# Side-chain replacements in a minibinder for a staphylococcal DUF5082 protein

The target is a DUF5082 domain-containing protein from Staphylococcus.

Target sequence: MSKSSLILEKNYKLQQSAETKTKIAELNDKIERATRIKNKLNDLKKEVKEHRTNSKNIFKEYSYWKGENNSKWEEKSESELISGSITNCIKNIDDNIDRLIDKITEMQNEVNSLGSTLSVLENAINSIAAAIEKLTN

Starting minibinder: SIIEELDEIVEKLVKGKSDDNEKNVKAVKQFVKFFKMAIEKYGEGNGKDFFKIIKKYVEVLFELDEADDLL

All structures here are computed rather than measured, so every effect on binding is a prediction.

## K41D, F50E and E63I

K41D, F50E and E63I, compared with the starting sequence, are predicted to reduce affinity greatly. No reliable complex emerges. In the parent, helix 3 of the binder sets F50 against target H51, S55 and I86 and pairs E63 with target K40, while helix 2 residue K41 only grazes target Y62. Putting a charge in place of the ring and removing the salt bridge could both be costly.

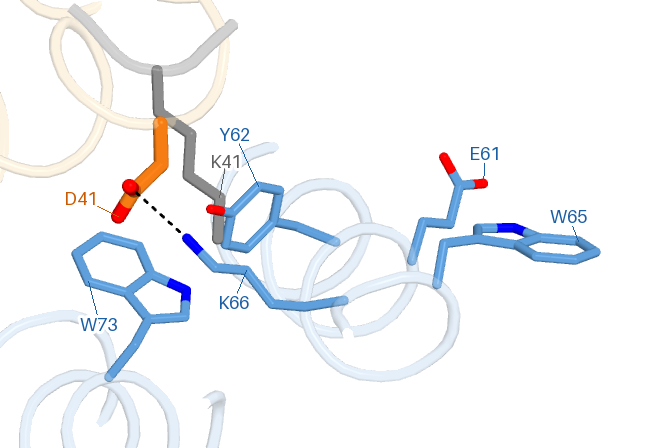
Binder replacement K41D with target E61, Y62, W65, K66 and W73; old side chains are gray, new ones orange and target residues blue. Throughout, dashed lines are the polar contacts of just the one model drawn; a bond that most other predictions lack is treated as absent in the text.

## A38L and E63R

Engineered into the parent sequence, A38L and E63R are predicted to loosen binding. Binder R63 still lies against target I37, but it brings a positive charge close to target K40, so attraction probably becomes repulsion. On helix 2, binder L38 gains only a marginal contact with target I82.

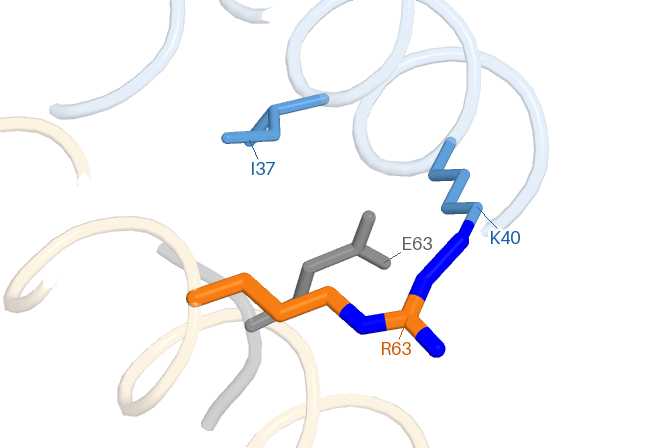
Binder replacement E63R with target I37 and K40.

## A27T, L70N and L71Y

For the A27T, L70N and L71Y variant, predicted binding is about the same. On helix 2, binder T27 adds target C89 to its contact with N92. At the binder's C-terminus, N70 leaves target R33 but keeps its backbone hydrogen bond to target K30, and Y71 trades target K30 for K103. Gains and losses may cancel, and the parent is retained.

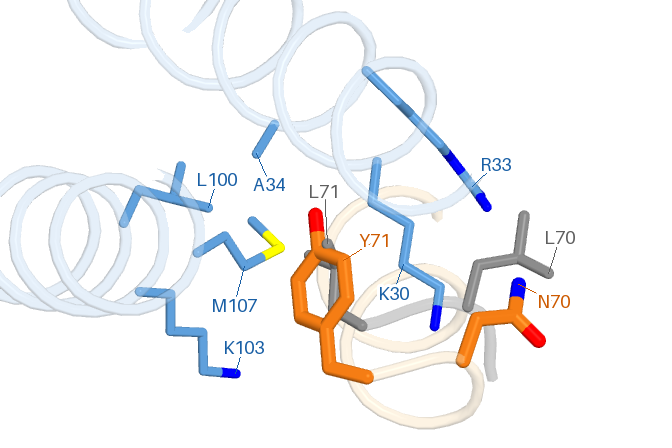
Binder replacements L71Y and L70N with target K30, R33, K103 and M107.

## D20N, K56M and L61F

If the binder undergoes D20N, K56M and L61F, its complex is expected to form less readily. Salt bridges disappear between binder D20 and target R99 and between binder K56 and target E47, a plausible cost of neutral side chains. Binder M56 does lie along target D43, L44 and E47, but F61, although larger than leucine, finds no lasting partner.

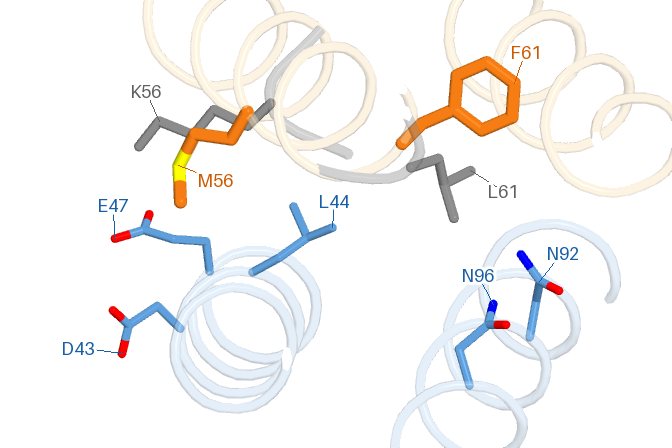
Binder replacements K56M and L61F with target D43, L44, E47, N92 and N96.

## G47A, I53T and L61R

G47A, I53T and L61R, compared with the parent sequence, are predicted to reduce affinity sharply. All lie in binder helix 3, where A47 stays clear of the target and R61 only brushes target N96. Binder T53 hydrogen-bonds to target E47 and H51 but gives up isoleucine's contact with V48. The binder shifts, losing helix 2 contacts with target N92, N96 and R99, which the new hydrogen bonds apparently cannot offset.

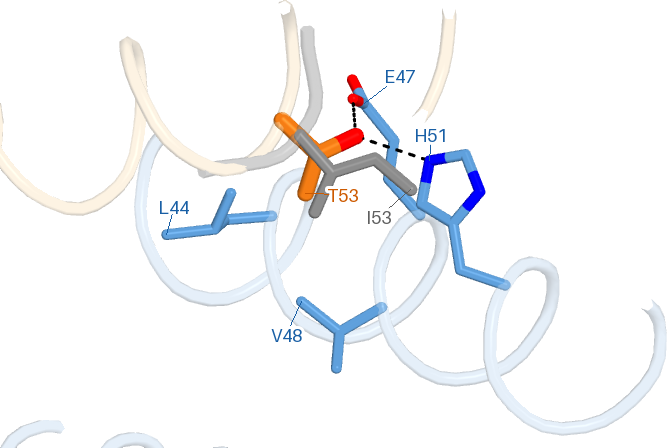
Binder replacement I53T with target L44, E47, V48 and H51.

## N24R and A67P

Engineered into the parent sequence, N24R and A67P are predicted to loosen binding severely. The binder has no dependable placement. Its N24 had hydrogen-bonded to target N92 and N96, a fit that the long, charged arginine may not reproduce. Binder A67 only skimmed target R33 and I37, but proline there could distort helix 3.

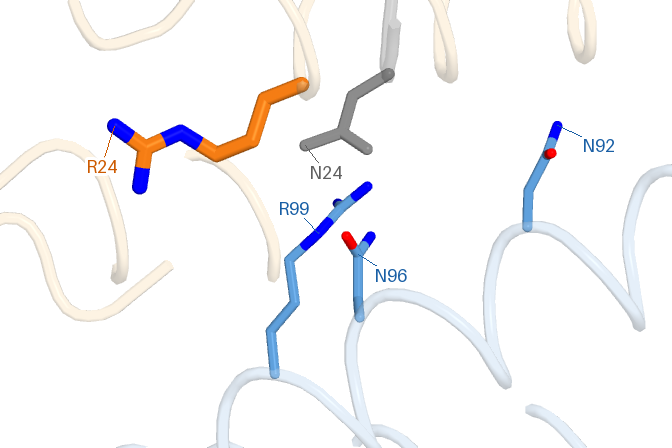
Binder replacement N24R with target N92, N96 and R99.

## A27V and Y57V

For the A27V and Y57V variant, the interface is predicted to bind better. Binder V27 reaches target N88 and C89 as well as N92. Binder V57 keeps target L44 and I93 but gives up tyrosine's other contacts, including hydrogen bonds to N92 and N96. Fuller packing at position 27 may compensate, or the tyrosine hydroxyl may have been costly to bury. This variant becomes the parent.

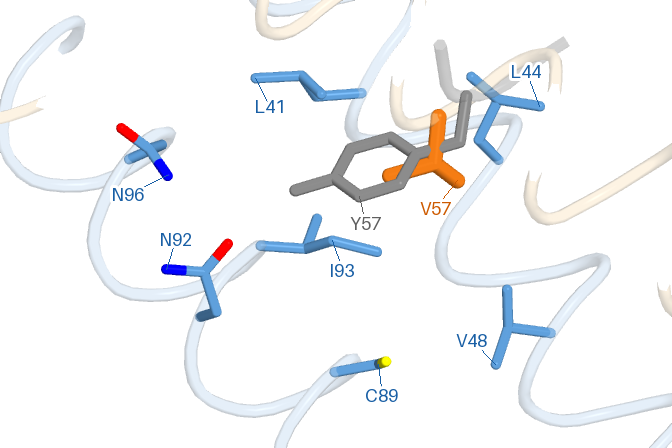
Binder replacement Y57V with target L41, L44, C89, N92, I93 and N96.

## Y42F and L61Q

If the binder undergoes Y42F and L61Q, its complex is expected to form much less readily. Binder F42 meets target Y62 just as tyrosine did, while Q61 loses leucine's faint contacts with target L41, N92 and N96. The binder moves, and its N24 no longer bonds to target N96. The small local changes hardly explain the effect, though L61 may help hold the binder's helices in position.

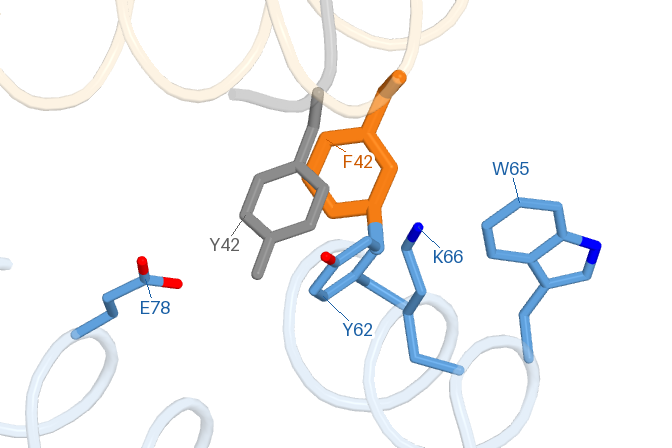
Binder replacement Y42F with target Y62, W65, K66 and E78.

## N24R, N46D and V57F

N24R, N46D and V57F, compared with the parent sequence, are predicted to reduce affinity greatly. The modeled complex is too uncertain to read. In the parent, binder N46 only grazes target I58, and V57 meets target L44 and I93. N24R, which removes the amide bonded to target N92 and N96, is shared with an earlier unsettled variant and is therefore a suspect.

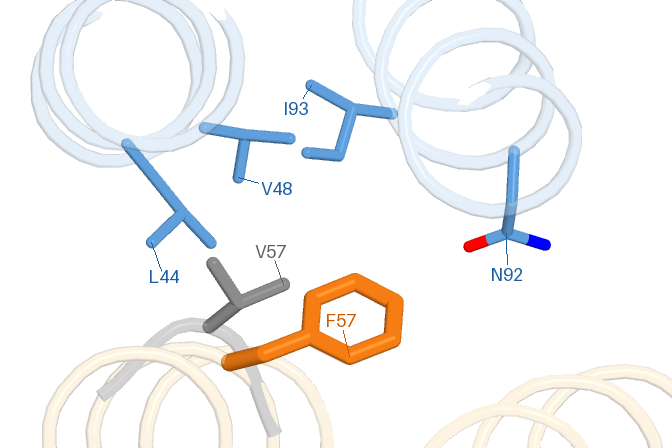
Binder replacement V57F with target L44, V48, N92 and I93.

## L64E and L70I

Engineered into the parent sequence, L64E and L70I are predicted to loosen binding drastically. No convincing arrangement is found. Binder L64 had rested on target I37, N96 and L100, a largely nonpolar patch where a carboxylate would probably be costly. Binder L70 had covered target K30, R33 and A34, which a β-branched side chain might fit differently.

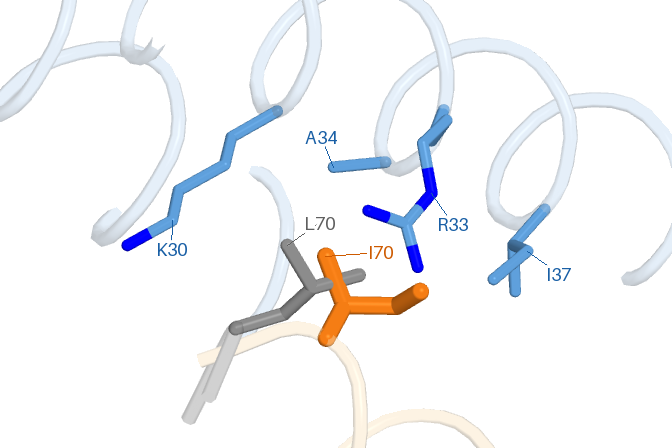
Binder replacement L70I with target K30, R33, A34 and I37.

## F35L and E63R

For the F35L and E63R variant, predicted binding is far worse. The binder's position is unresolved. F35L shrinks a helix 2 side chain that touched target I58, and E63R again reverses the charge facing target K40. Every variant lacking binder E63 has fallen behind, suggesting that its salt bridge matters, although none isolates it.

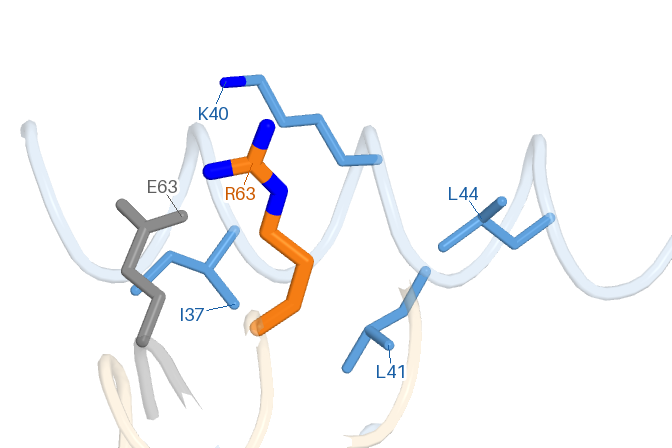
Binder replacement E63R with target I37, K40, L41 and L44.

## A38V and L71I

If the binder undergoes A38V and L71I, its complex is expected to form less readily. Binder V38 lacks even alanine's light touch on target I82, and the terminal I71 keeps target R99 but loses K103. Binder F50 also leaves target V48. Thinner packing may outweigh the restored salt bridge between binder K56 and target E47.

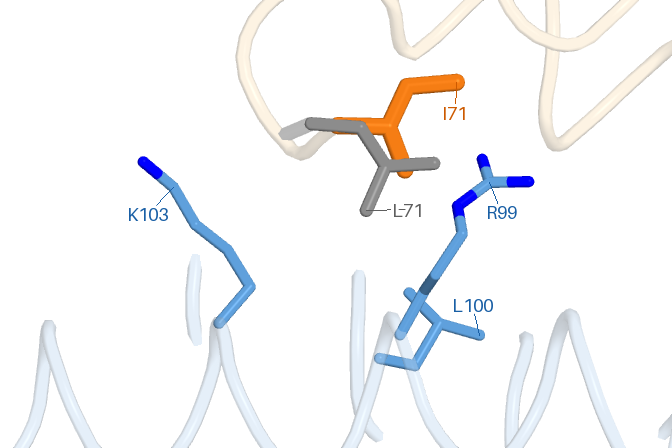
Binder replacement L71I with target R99, L100 and K103.

## F31L, V57F and V60I

F31L, V57F and V60I, compared with the parent sequence, are predicted to enhance affinity. Binder F57 adds target C89 and N92 to L44 and I93, recovering much of tyrosine's footprint without a hydroxyl. Binder I60 keeps target K40, L41 and L44, while L31 keeps S85 and C89 but loses I86. Salt bridges form from binder D68 to target R99 and K103 and from binder K56 to target E47.

The three side chains may together fill the interface better. V57F is evidently tolerated here, so its earlier setback probably reflects the accompanying replacements. This variant becomes the parent.

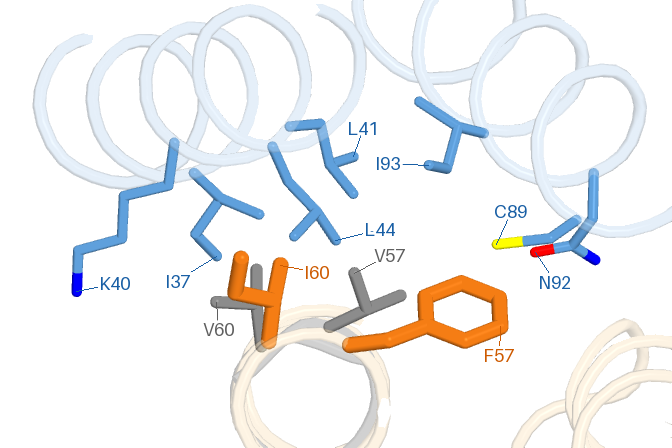
Binder replacements V60I and V57F with target K40, L41, L44, C89, N92 and I93.

## V27A, L61M and L64H

Engineered into the parent sequence, V27A, L61M and L64H are predicted to loosen binding greatly. Binder A27 still meets target N92, and M61 settles against target L41 and N96. Binder H64, however, abandons target I37, N96 and L100 and merely brushes K40, while binder D20 loses its salt bridge to target R99. As with glutamate, a polar side chain seems ill suited to position 64.

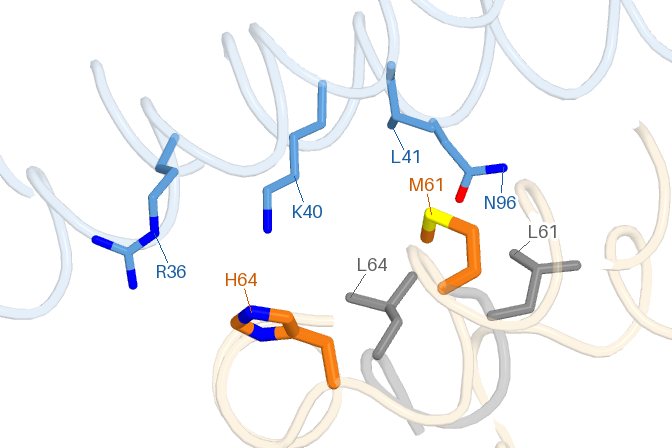
Binder replacements L64H and L61M with target R36, K40, L41 and N96, the old binder overlaid on the new pose.

## I60F and L70Y

For the I60F and L70Y variant, the interface is predicted to bind far worse. No trustworthy structure results. Binder I60 had fitted against target K40, L41 and L44, where a rigid ring may be too bulky. Binder L70 had leaned on target R33, and tyrosine's contribution cannot be separated.

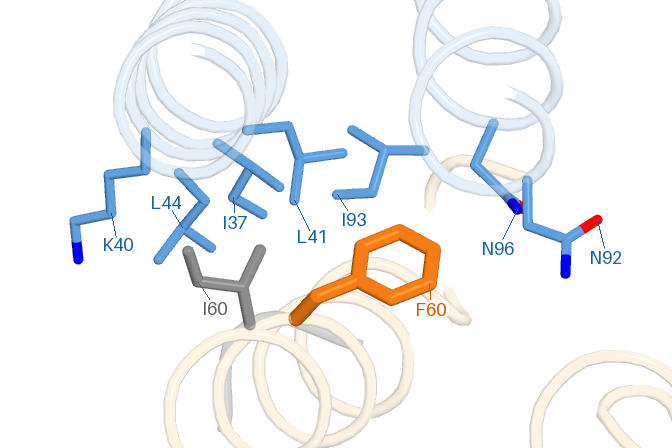
Binder replacement I60F with target I37, K40, L41, L44 and I93.

## Q30F, F57L and L71V

If the binder undergoes Q30F, F57L and L71V, its complex is expected to form less readily. On helix 2, binder F30 exchanges a hydrogen bond to target N88 for contact with S85. Binder L57 retains target L44 and I93 but loses C89 and N92. Binder V71 withdraws from target K30, K103 and M107, and binder D68 loses its salt bridges. These losses plausibly add up.

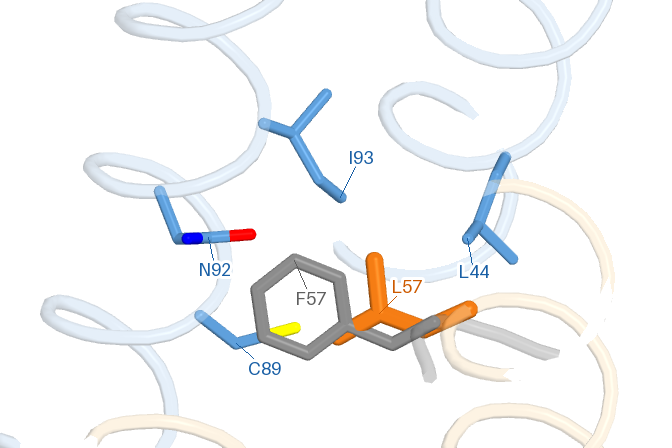
Binder replacement F57L with target L44, C89, N92 and I93.

## V27I and I60L

V27I and I60L, compared with the parent sequence, are predicted to reduce affinity sharply. Despite the conservative chemistry, the binder finds no well-defined position, so contacts offer no explanation. Isoleucine at binder position 27 might crowd target N92, or leucine at 60 might have the wrong shape for target K40, L41 and L44.

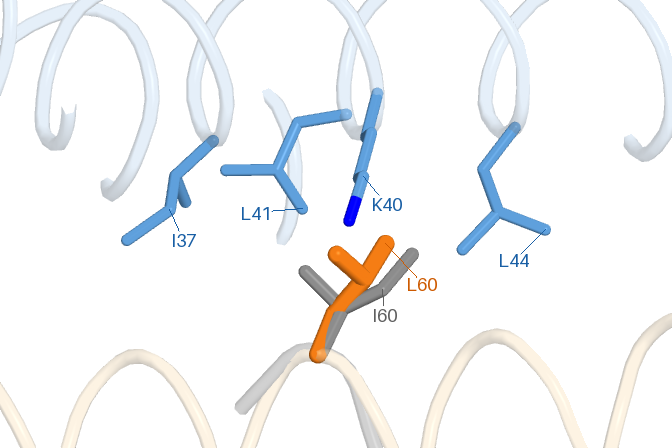
Binder replacement I60L with target I37, K40, L41 and L44.

## F34S and A67W

Engineered into the parent sequence, F34S and A67W are predicted to tighten binding. Where alanine hardly reached the target, binder W67 spreads across target R33, A34, I37, L100, K103 and M107 and hydrogen-bonds to the backbone of K30. The indole suits this mix of nonpolar residues and long aliphatic stems. On helix 2, binder S34 gives up target L81, meets I82 and hydrogen-bonds to S85. Tryptophan's broad footprint is the likelier source of the gain, but neither replacement is tested alone. Both are kept.

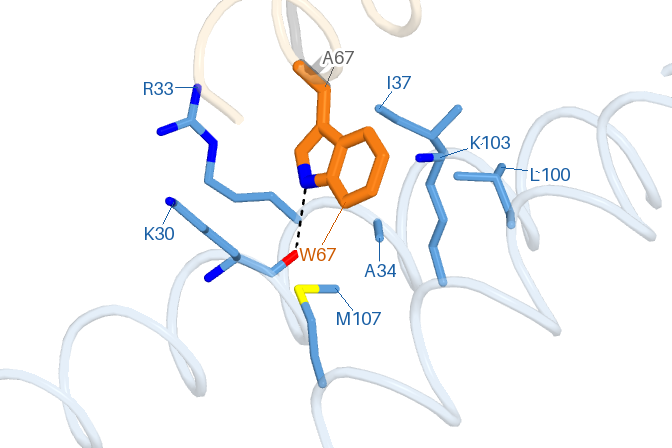
Binder replacement A67W with target K30, R33, A34, I37, L100, K103 and M107.

## What the target wants from a binder

The best design carries A27V, F31L, F34S, Y57F, V60I and A67W. Its modeled interface is well defined, and its predicted binding is far better than that of the starting sequence.

Final minibinder: SIIEELDEIVEKLVKGKSDDNEKNVKVVKQLVKSFKMAIEKYGEGNGKDFFKIIKKFVEILFELDEWDDLL

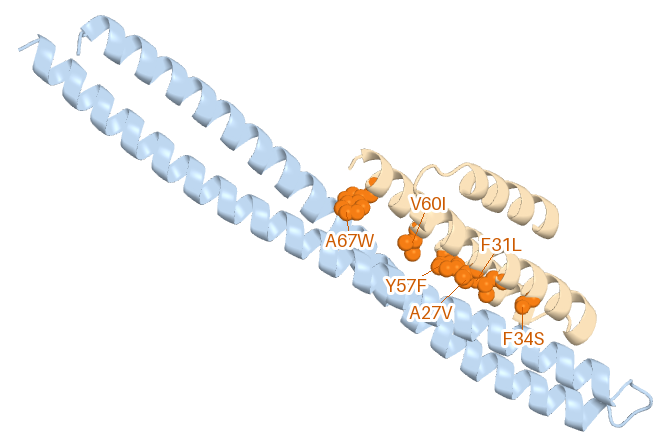
The final complex, with the target pale blue, the binder pale orange and side chains that differ from the start as orange spheres.

Because replacements come in groups, each positional preference is an inference. The predictions favor a nonpolar stripe along binder helix 3: F50 and I53 at target H51, F57 between target L44 and I93, I60 at target L41, L64 at target I37 and L100, and W67 reaching target A34 and M107. Valine also serves at 57 and 60 in an earlier parent.

On binder helix 2, they favor compact side chains, with V27 and L31 against target C89 and S34 bonded to target S85. Binder N24 and Q30 supply amides for target N92, N96 and N88. Complementary charges flank the packing: binder D20 and D68 with target R99, binder E63 with target K40, binder K56 with target E47, and binder K41 with target E78.

The predictions argue against arginine at binder positions 24 and 63, polar side chains at 64, phenylalanine or leucine at 60, and proline at 67. They also favor leaving binder A38 and L61 alone, since every variant that alters either is predicted to bind worse, however little these residues touch the target.